The surface we are looking at belongs to an S1 motif domain-containing protein from an unclassified Synechococcus. Our binder, an antibody Fv, covered its lysine- and arginine-rich N-terminal stretch, along with neighboring strands and loops bearing aromatic and acidic side chains. All the structures and binding effects here came from computation rather than measurement.

Here is the target: MARKNRRKIRGTDGDDELIGTKKKNKLYGYDGDDVIDGGAGGKNKAWGGNGADTFVTRDSKGYLKIMDFEVGRDLIEFCGCASTRIEMRGDNAWILKGSTVKAVVVGVDESDLTMDFANGIIF

And here is the starting antibody: VH: QVQLVQSGAEVKKPGASVKVSCKASGYNFADRDINWVRQAPGQGLEWMGWILAYARDTDYAQKVQGRVTMTADTSTSTAYMDLRSLRSDDTAVYYCARYNPSSSVWAIDVWGQGTTVTVSS VL: DIVMTQTPLSLSVTPGQPASISCKSSQSLVLESGETSLYWYLQKPGQPPQLLIYEVSNRFSGVPDRFSGSGSGTDFTLKISRVEAEDVGIYYCMQDLEDPITFGQGTKVEIK

Co-folded model of the target and the binder:
């Protein structure tokens, strides 16, 4: 289980599940294959670290800003809903469902991401 | 072997700045946070702040907020602490220390040897 | 900020006798996940601090079993069952529940 500071949620060098609170959190996976869920709160920042990490989106106003997504290694879980799209804003890929932000992938071009609606993942 | 080696002692005048280096070896520097802790002569330990190298994410103690900048160079595995507008009460030994995210330990476990900074007029 | 208060601040011990150090926090150190963010460090003369006990009661690698930690919530104790000459130095409790990380004032342990 991941260890929580009030505002920082830290994993270990093993495989962890990090779950945010109702507030804005910073989530650090470190090493290992981690599952990172920002919870129901506001804008969260997430760093998967080393390993094959899974960033979980929620159907809420809160979202994850994924600061270190590794193309070809990490995954983003989403609803698989056909209304989901990727939109470039500056250097970042924004994952949207309608007008709702689901995640922001920092420094990754949309051409490097693949949406698999059947399985509900972006990779 | 995990090791943190710090730069040498510094003597400064009030108003100057000091930049202490902390070179890490024996582990993946980019994926670990470095904490900075100081100890005034004959006094206890005072946390100054924290940096996670790959994230370039920092957090500073309120007492030094605005006067300190912590940085990291992942190509050289070196953390830096830059303290500005020095005062006589900044005289201390400055330590860098690694956070160990091991699932069995999960603590600050390795400390540098310390860097003495003396601020005198 | 979480205030960490140690007692006593100084302790003079006959070799082979027990020692006990109290640490009290200004608020509970229990994380939402159930762990308690309380640590003990020893700073031997002329050395940086070294980790003794993590999460209240777990001895770090290489720490002799004469060191034991206990406590809960806001009240914690470090015990040395038989003090040896190599145990001299300043003992600190520390919390990492929230930033800023804070230490107790330190307890200096000397041999009589």
């Amino acid at each position: 289980m991941a260890r929580k500071n009030r505002r920082k949620i830290r994993g270990t060098d093993g495989d962890d599940e990090l779950i945010g609170t109702k507030k804005k959190n910073k989530l650090y996976g470190y090493d290992g294959d981690d599952v990172i869920d920002g919870g129901a709160g506001g804008k969260n920042k997430a760093w998967g670290g080393n390993g094959a990490d899974t960033f979980v989106t929620r159907d809420s106003k809160g979202y994850l800003k994924i600061m270190d997504f590794e193309v070809g290694r990490d995954l983003i879980e989403f609803c698989g809903c056909a209304s989901t799209r990727i939109e470039m804003r500056g250097d970042n890929a924004w994952i949207l469902k309608g007008s709702t932000v689901k995640a922001v992938v920092v420094g990754v071009d949309e051409s490097d991401l693949t949406m698999d609606f059947a399985n509900g993942i972006i990779f | 072997q995990v090791q943190l080696v710090q730069s040498g002692a510094e003597v400064k005048k009030p108003g100057a700045s000091v930049k202490v280096s902390c070179k890490a070896s024996g582990y993946n520097f980019a994926d670990r946070d470095i904490n900075w802790v100081r100890q005034a002569p004959g006094q206890g330990l005072e946390w100054m702040g924290w940096i996670l190298a790959y994230a370039r994410d920092t957090d500073y103690a309120q007492k030094v907020q605005g006067r300190v900048t912590m940085t990291a160079d992942t190509s050289t595995s070196t953390a830096y602490m830059d303290l500005r507008s020095l005062r006589s009460d900044d005289t201390a030994v400055y330590y860098c220390a690694r956070y160990n995210p091991s699932s069995s330990v999960w603590a600050i476990d390795v400390w540098g040897q310390g860097t003495t900074v003396t601020v005198s007029s | 900020d979480i205030v960490m208060t140690q007692t006593p601040l100084s302790l003079s011990v006959t070799p082979g006798q027990p020692a006990s150090i109290s640490c009290k926090s200004s608020q509970s150190l229990v994380l939402e996940s159930g762990e308690t963010s309380l640590y003990w460090y020893l700073q031997k003369p002329g050395q940086p601090p070294q980790l003794l006990i993590y999460e209240v009661s777990n001895r770090f690698s290489g720490v002799p079993d004469r060191f034991s930690g206990s406590g809960s919530g806001t009240d914690f104790t470090l015990k040395i069952s038989r003090v040896e000459a190599e145990d001299v130095g300043i003992y600190y409790c520390m919390q990492d529940l929230e930033d800023p990380i804070t230490f107790g004032q330190g307890t200096k342990v000397e041999i009589k």

Residues are numbered sequentially along each chain, not by an antibody scheme. Each design was made from the best design so far and compared with it.

## Design 1: heavy-chain D33W

In silico, heavy-chain D33W sharply lowered affinity for the target. The aspartate, in CDR-H1, had formed a salt bridge with target R10 and a hydrogen bond with target Y30. The mutant could not be placed reliably, but a bulky, neutral indole would give up the charge pairing and might crowd the site.

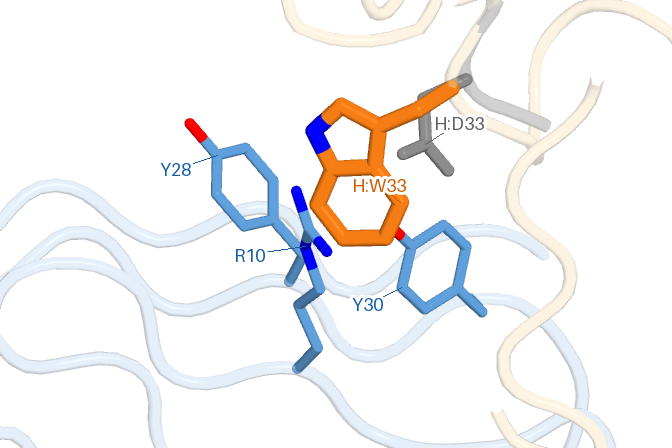
Heavy-chain D33W is laid onto the earlier design's pose, with the old side chain gray, the new one orange, and target R10, Y28 and Y30 blue. Each close-up shows one of several predicted models, with close polar atoms joined by dashes; a bond that most other predictions lack is treated as absent in the text.

## Design 2: heavy-chain T58E

Introduced into the starting antibody, heavy-chain T58E produced essentially no change in predicted binding, and was not kept. Threonine and glutamate alike only grazed target K26 from CDR-H2. An acid near a lysine did not automatically make a salt bridge.

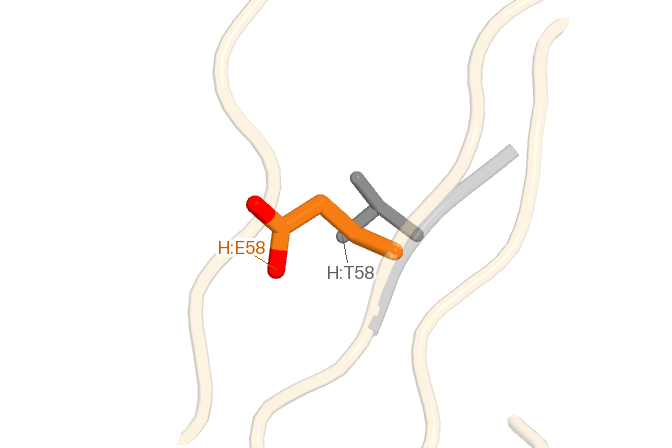
Heavy-chain T58E is shown with no target residue close enough to draw.

## Design 3: light-chain S33D and D99E

Light-chain S33D with D99E was a predicted step back from the best design so far. The CDR-L1 serine had brushed target A2 and K4, while the CDR-L3 aspartate had paired with target K8. Glutamate's extra length may have suited that pairing poorly, but with two mutations and no dependable structure, we cannot assign the blame.

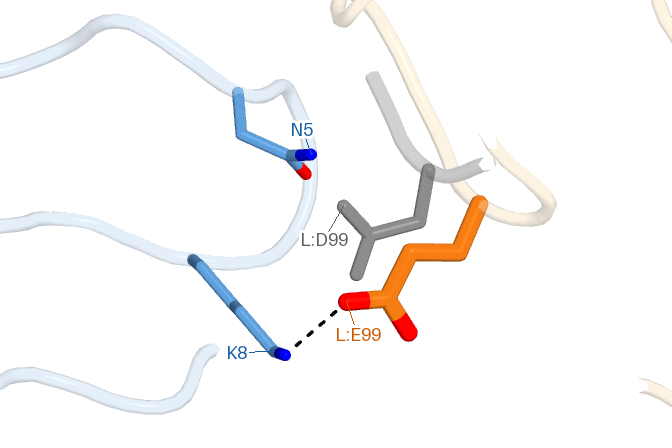
Light-chain D99E is shown with target N5 and K8.

## Design 4: heavy-chain L52M and S102Y

Modeling suggested that heavy-chain L52M with S102Y greatly loosened binding. The CDR-H2 leucine had rested against target Y28, and the CDR-H3 serine had skimmed target T12 and D13. A more flexible methionine or a much larger tyrosine could have been responsible, and no trustworthy pose emerged to help us choose.

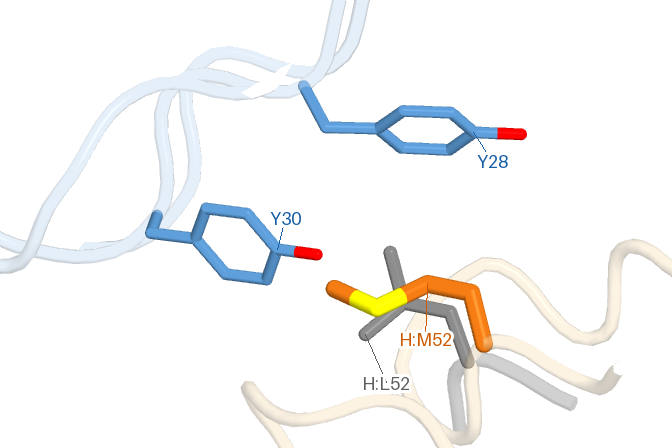
Heavy-chain L52M is shown with target Y28 and Y30.

## Design 5: heavy-chain Y54F

In the calculation, heavy-chain Y54F lowered affinity. This CDR-H2 tyrosine had lain against target W47 and G49. Phenylalanine keeps the ring and lacks only the hydroxyl, which points to a role for that group. The starting contacts did not explain the loss, however, and the mutant's placement was uncertain.

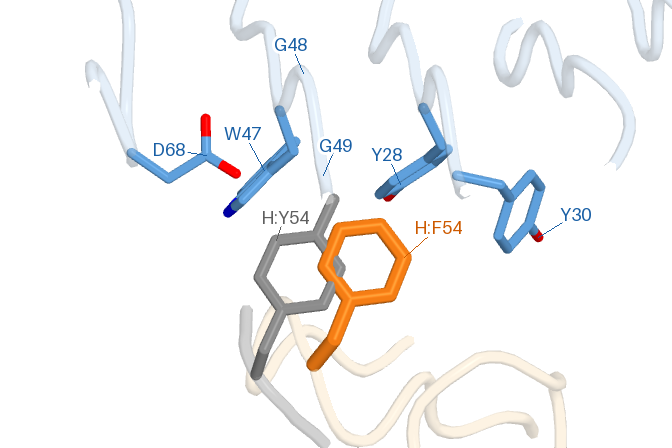
Heavy-chain Y54F is shown with target residues including W47, G49 and D68.

## Design 6: light-chain E98R

Placed in the best design so far, light-chain E98R produced a large loss in predicted binding. The glutamate, in CDR-L3, had made a salt bridge with target R6. No reliable complex was obtained, but reversing the charge probably turned attraction into repulsion along this very basic stretch.

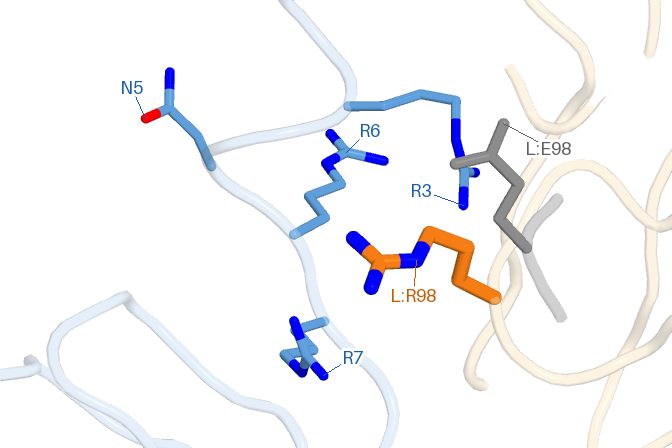
Light-chain E98R is shown with target R3, N5, R6 and R7.

## Design 7: heavy-chain S102N

Heavy-chain S102N came out about level with the best design so far in predicted binding, and was not retained. Serine had only glancing contact with target T12 and D13, and asparagine with T12 alone. This peripheral position apparently tolerated either small polar side chain.

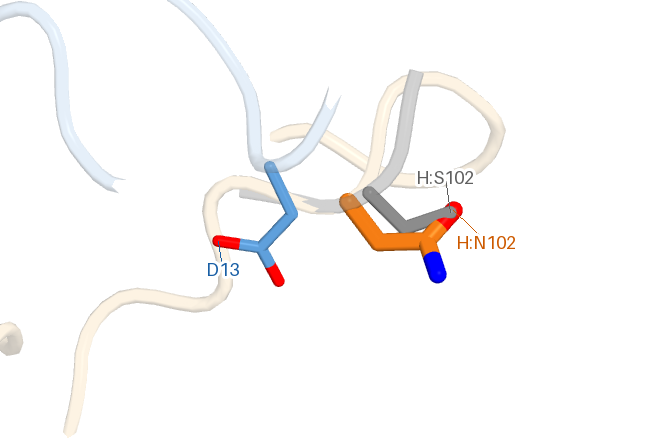
Heavy-chain S102N is shown with target D13.

## Design 8: light-chain D99P

The model indicated that light-chain D99P loosened binding. Proline could not replace the aspartate's salt bridge to target K8, and it may also have constrained the loop, although the mutant's pose was too uncertain to tell. The starting antibody remained the best design so far.

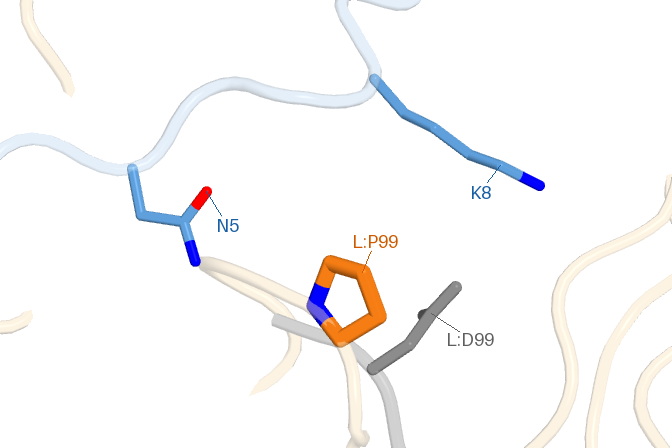
Light-chain D99P is shown with target N5 and K8.

## Design 9: heavy-chain W50Q and light-chain D96G

In silico, heavy-chain W50Q together with light-chain D96G raised affinity, and both mutations were carried forward. In CDR-H2, the tryptophan had leaned on target K8 and Y28, whereas glutamine hydrogen-bonded to target R10. In CDR-L3, the aspartate had formed a salt bridge with that same arginine, and glycine made no lasting contact.

So the design gave up both aromatic packing and a charge pair. Perhaps the smaller side chains let the arginine settle more comfortably, but neither mutation was tried alone, so the credit belongs to the pair.

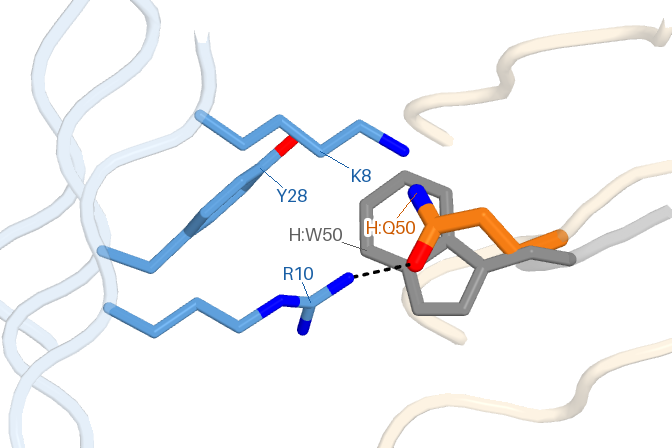
Heavy-chain W50Q is shown with target K8, R10 and Y28.

## Design 10: light-chain L31F

Added to that design, light-chain L31F produced a gain in predicted binding and was kept. The CDR-L1 leucine, originally against target K4 and N5, by now had no stable contact. Phenylalanine lay against target R3 and K4, plausibly because its broad ring could reach their long aliphatic portions.

Elsewhere, heavy-chain S103 gained backbone and side-chain hydrogen bonds to target D13, and heavy-chain W106 gained packing against target R10. Some of the benefit may therefore have been indirect.

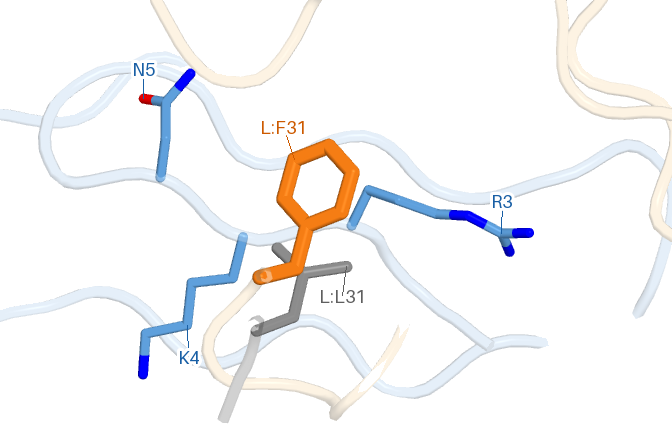
Light-chain L31F is shown with target R3, K4 and N5.

## Design 11: heavy-chain P101I

Heavy-chain P101I was a large predicted regression from the best design so far. Both side chains sat against target T12 and Y30, but the backbone-to-backbone hydrogen bond with target D13 disappeared. Heavy-chain S103 also lost its packing on target T12 and a hydrogen bond to D13, while heavy-chain R32 switched its salt bridge from target D31 to D13. New packing elsewhere did not compensate. Proline's rigidity probably held CDR-H3 in a shape that matched the target loop.

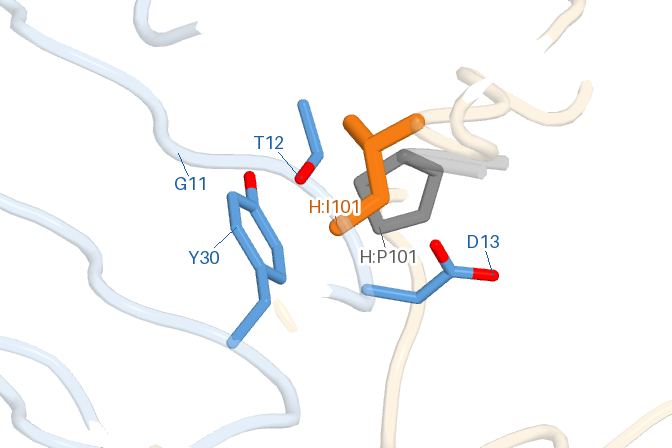
Heavy-chain P101I is shown with target G11, T12, D13 and Y30.

## Design 12: heavy-chain T58I and S103D

The modeled complex suggested that heavy-chain T58I with S103D loosened binding severely. Isoleucine, like threonine, hardly reached target K26. The new aspartate kept the serine's packing on target T12 and backbone bond to D13, and added hydrogen bonds to target T12 and the M1 backbone. But it lost the side-chain bond to target D13 and put negative charge beside target D13 and D16. Repulsion is the likelier explanation, although the mutations were not separated.

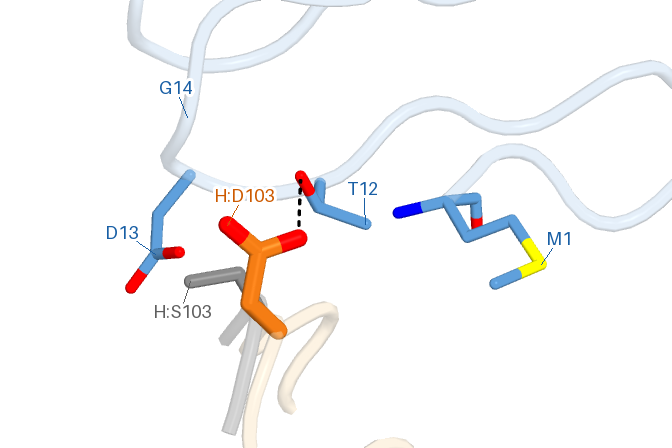
Heavy-chain S103D is shown with target M1, T12, D13 and G14.

## Design 13: heavy-chain D33S

By computation, heavy-chain D33S lowered affinity steeply. The aspartate had paired with target R10 and both bonded to and pressed against target Y30. Serine held on to neither, and heavy-chain Q50 lost its own hydrogen bond to target R10. Since small and large neutral replacements had both fared badly, the carboxylate itself was probably what mattered.

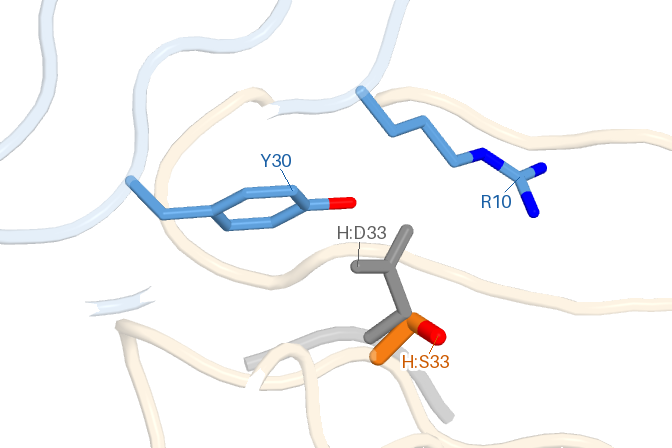
Heavy-chain D33S is shown with target R10 and Y30.

## Design 14: heavy-chain W106Y

Introduced into the best design so far, still design 10, heavy-chain W106Y produced a predicted gain in binding and was carried forward. The CDR-H3 tryptophan had lain against target R3 and R10 and hydrogen-bonded to the backbone of target G11. Tyrosine kept that packing, extended it to target T12, and bonded to the backbone of target R10 instead. The smaller ring may have fitted well enough to outweigh the loss of the hydrogen bonds from heavy-chain S103 to target D13.

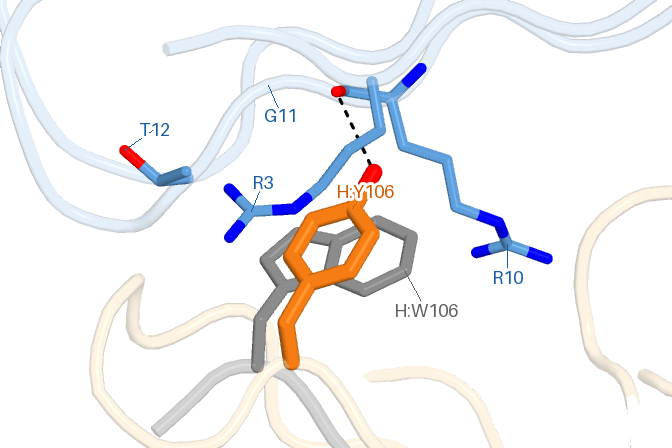
Heavy-chain W106Y is shown with target R3, R10, G11 and T12.

## Design 15: heavy-chain Y54F and light-chain E35Y

Heavy-chain Y54F with light-chain E35Y was a major predicted setback. By now, heavy-chain Y54 touched and hydrogen-bonded to target D68. Phenylalanine nestled against target W47, G49 and D68 but could not make that bond. In CDR-L1, the glutamate had rested on target R3, and tyrosine added contact with target M1 while removing a negative charge from a basic neighborhood. Both mutations could have hurt, and the earlier result for Y54F alone suggests that the missing hydroxyl contributed.

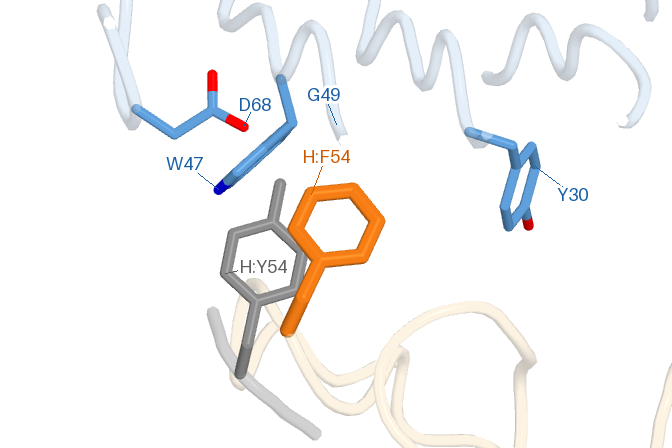
Heavy-chain Y54F is shown with target Y30, W47, G49 and D68.

The best design overall was design 14, carrying heavy-chain W50Q and W106Y with light-chain L31F and D96G. Its predicted binding was far better than that of the starting antibody, with moderate confidence in the modeled interface.

Here is its sequence: VH: QVQLVQSGAEVKKPGASVKVSCKASGYNFADRDINWVRQAPGQGLEWMGQILAYARDTDYAQKVQGRVTMTADTSTSTAYMDLRSLRSDDTAVYYCARYNPSSSVYAIDVWGQGTTVTVSS VL: DIVMTQTPLSLSVTPGQPASISCKSSQSLVFESGETSLYWYLQKPGQPPQLLIYEVSNRFSGVPDRFSGSGSGTDFTLKISRVEAEDVGIYYCMQGLEDPITFGQGTKVEIK

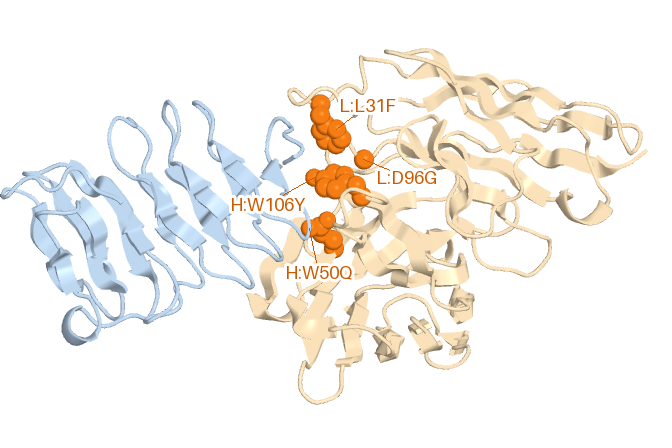
The whole final complex shows the target in pale blue, the binder in pale orange, and the side chains that differ from the start as orange spheres.

So what did this target want from a binder? Around target R10, T12 and Y30, the predictions favored an aspartate at heavy-chain 33, a proline at heavy-chain 101, and tyrosine over tryptophan at heavy-chain 106. They also favored glutamine at heavy-chain 50 with glycine at light-chain 96, as a pair, and a ring bearing a hydroxyl at heavy-chain 54, near target D68.

Along the basic N-terminal stretch, they favored phenylalanine at light-chain 31 against target R3 and K4, with acidic partners nearby, such as light-chain D99 for target K8. Heavy-chain 58 and 102 each tolerated a polar substitution without benefit. The predictions argued against positive charge at light-chain 98, against neutral replacements for heavy-chain D33, and probably against an acid at heavy-chain 103, beside target D13 and D16. In these models, charge had to suit the local patch, and extra packing did not make up for losing a well-placed polar contact.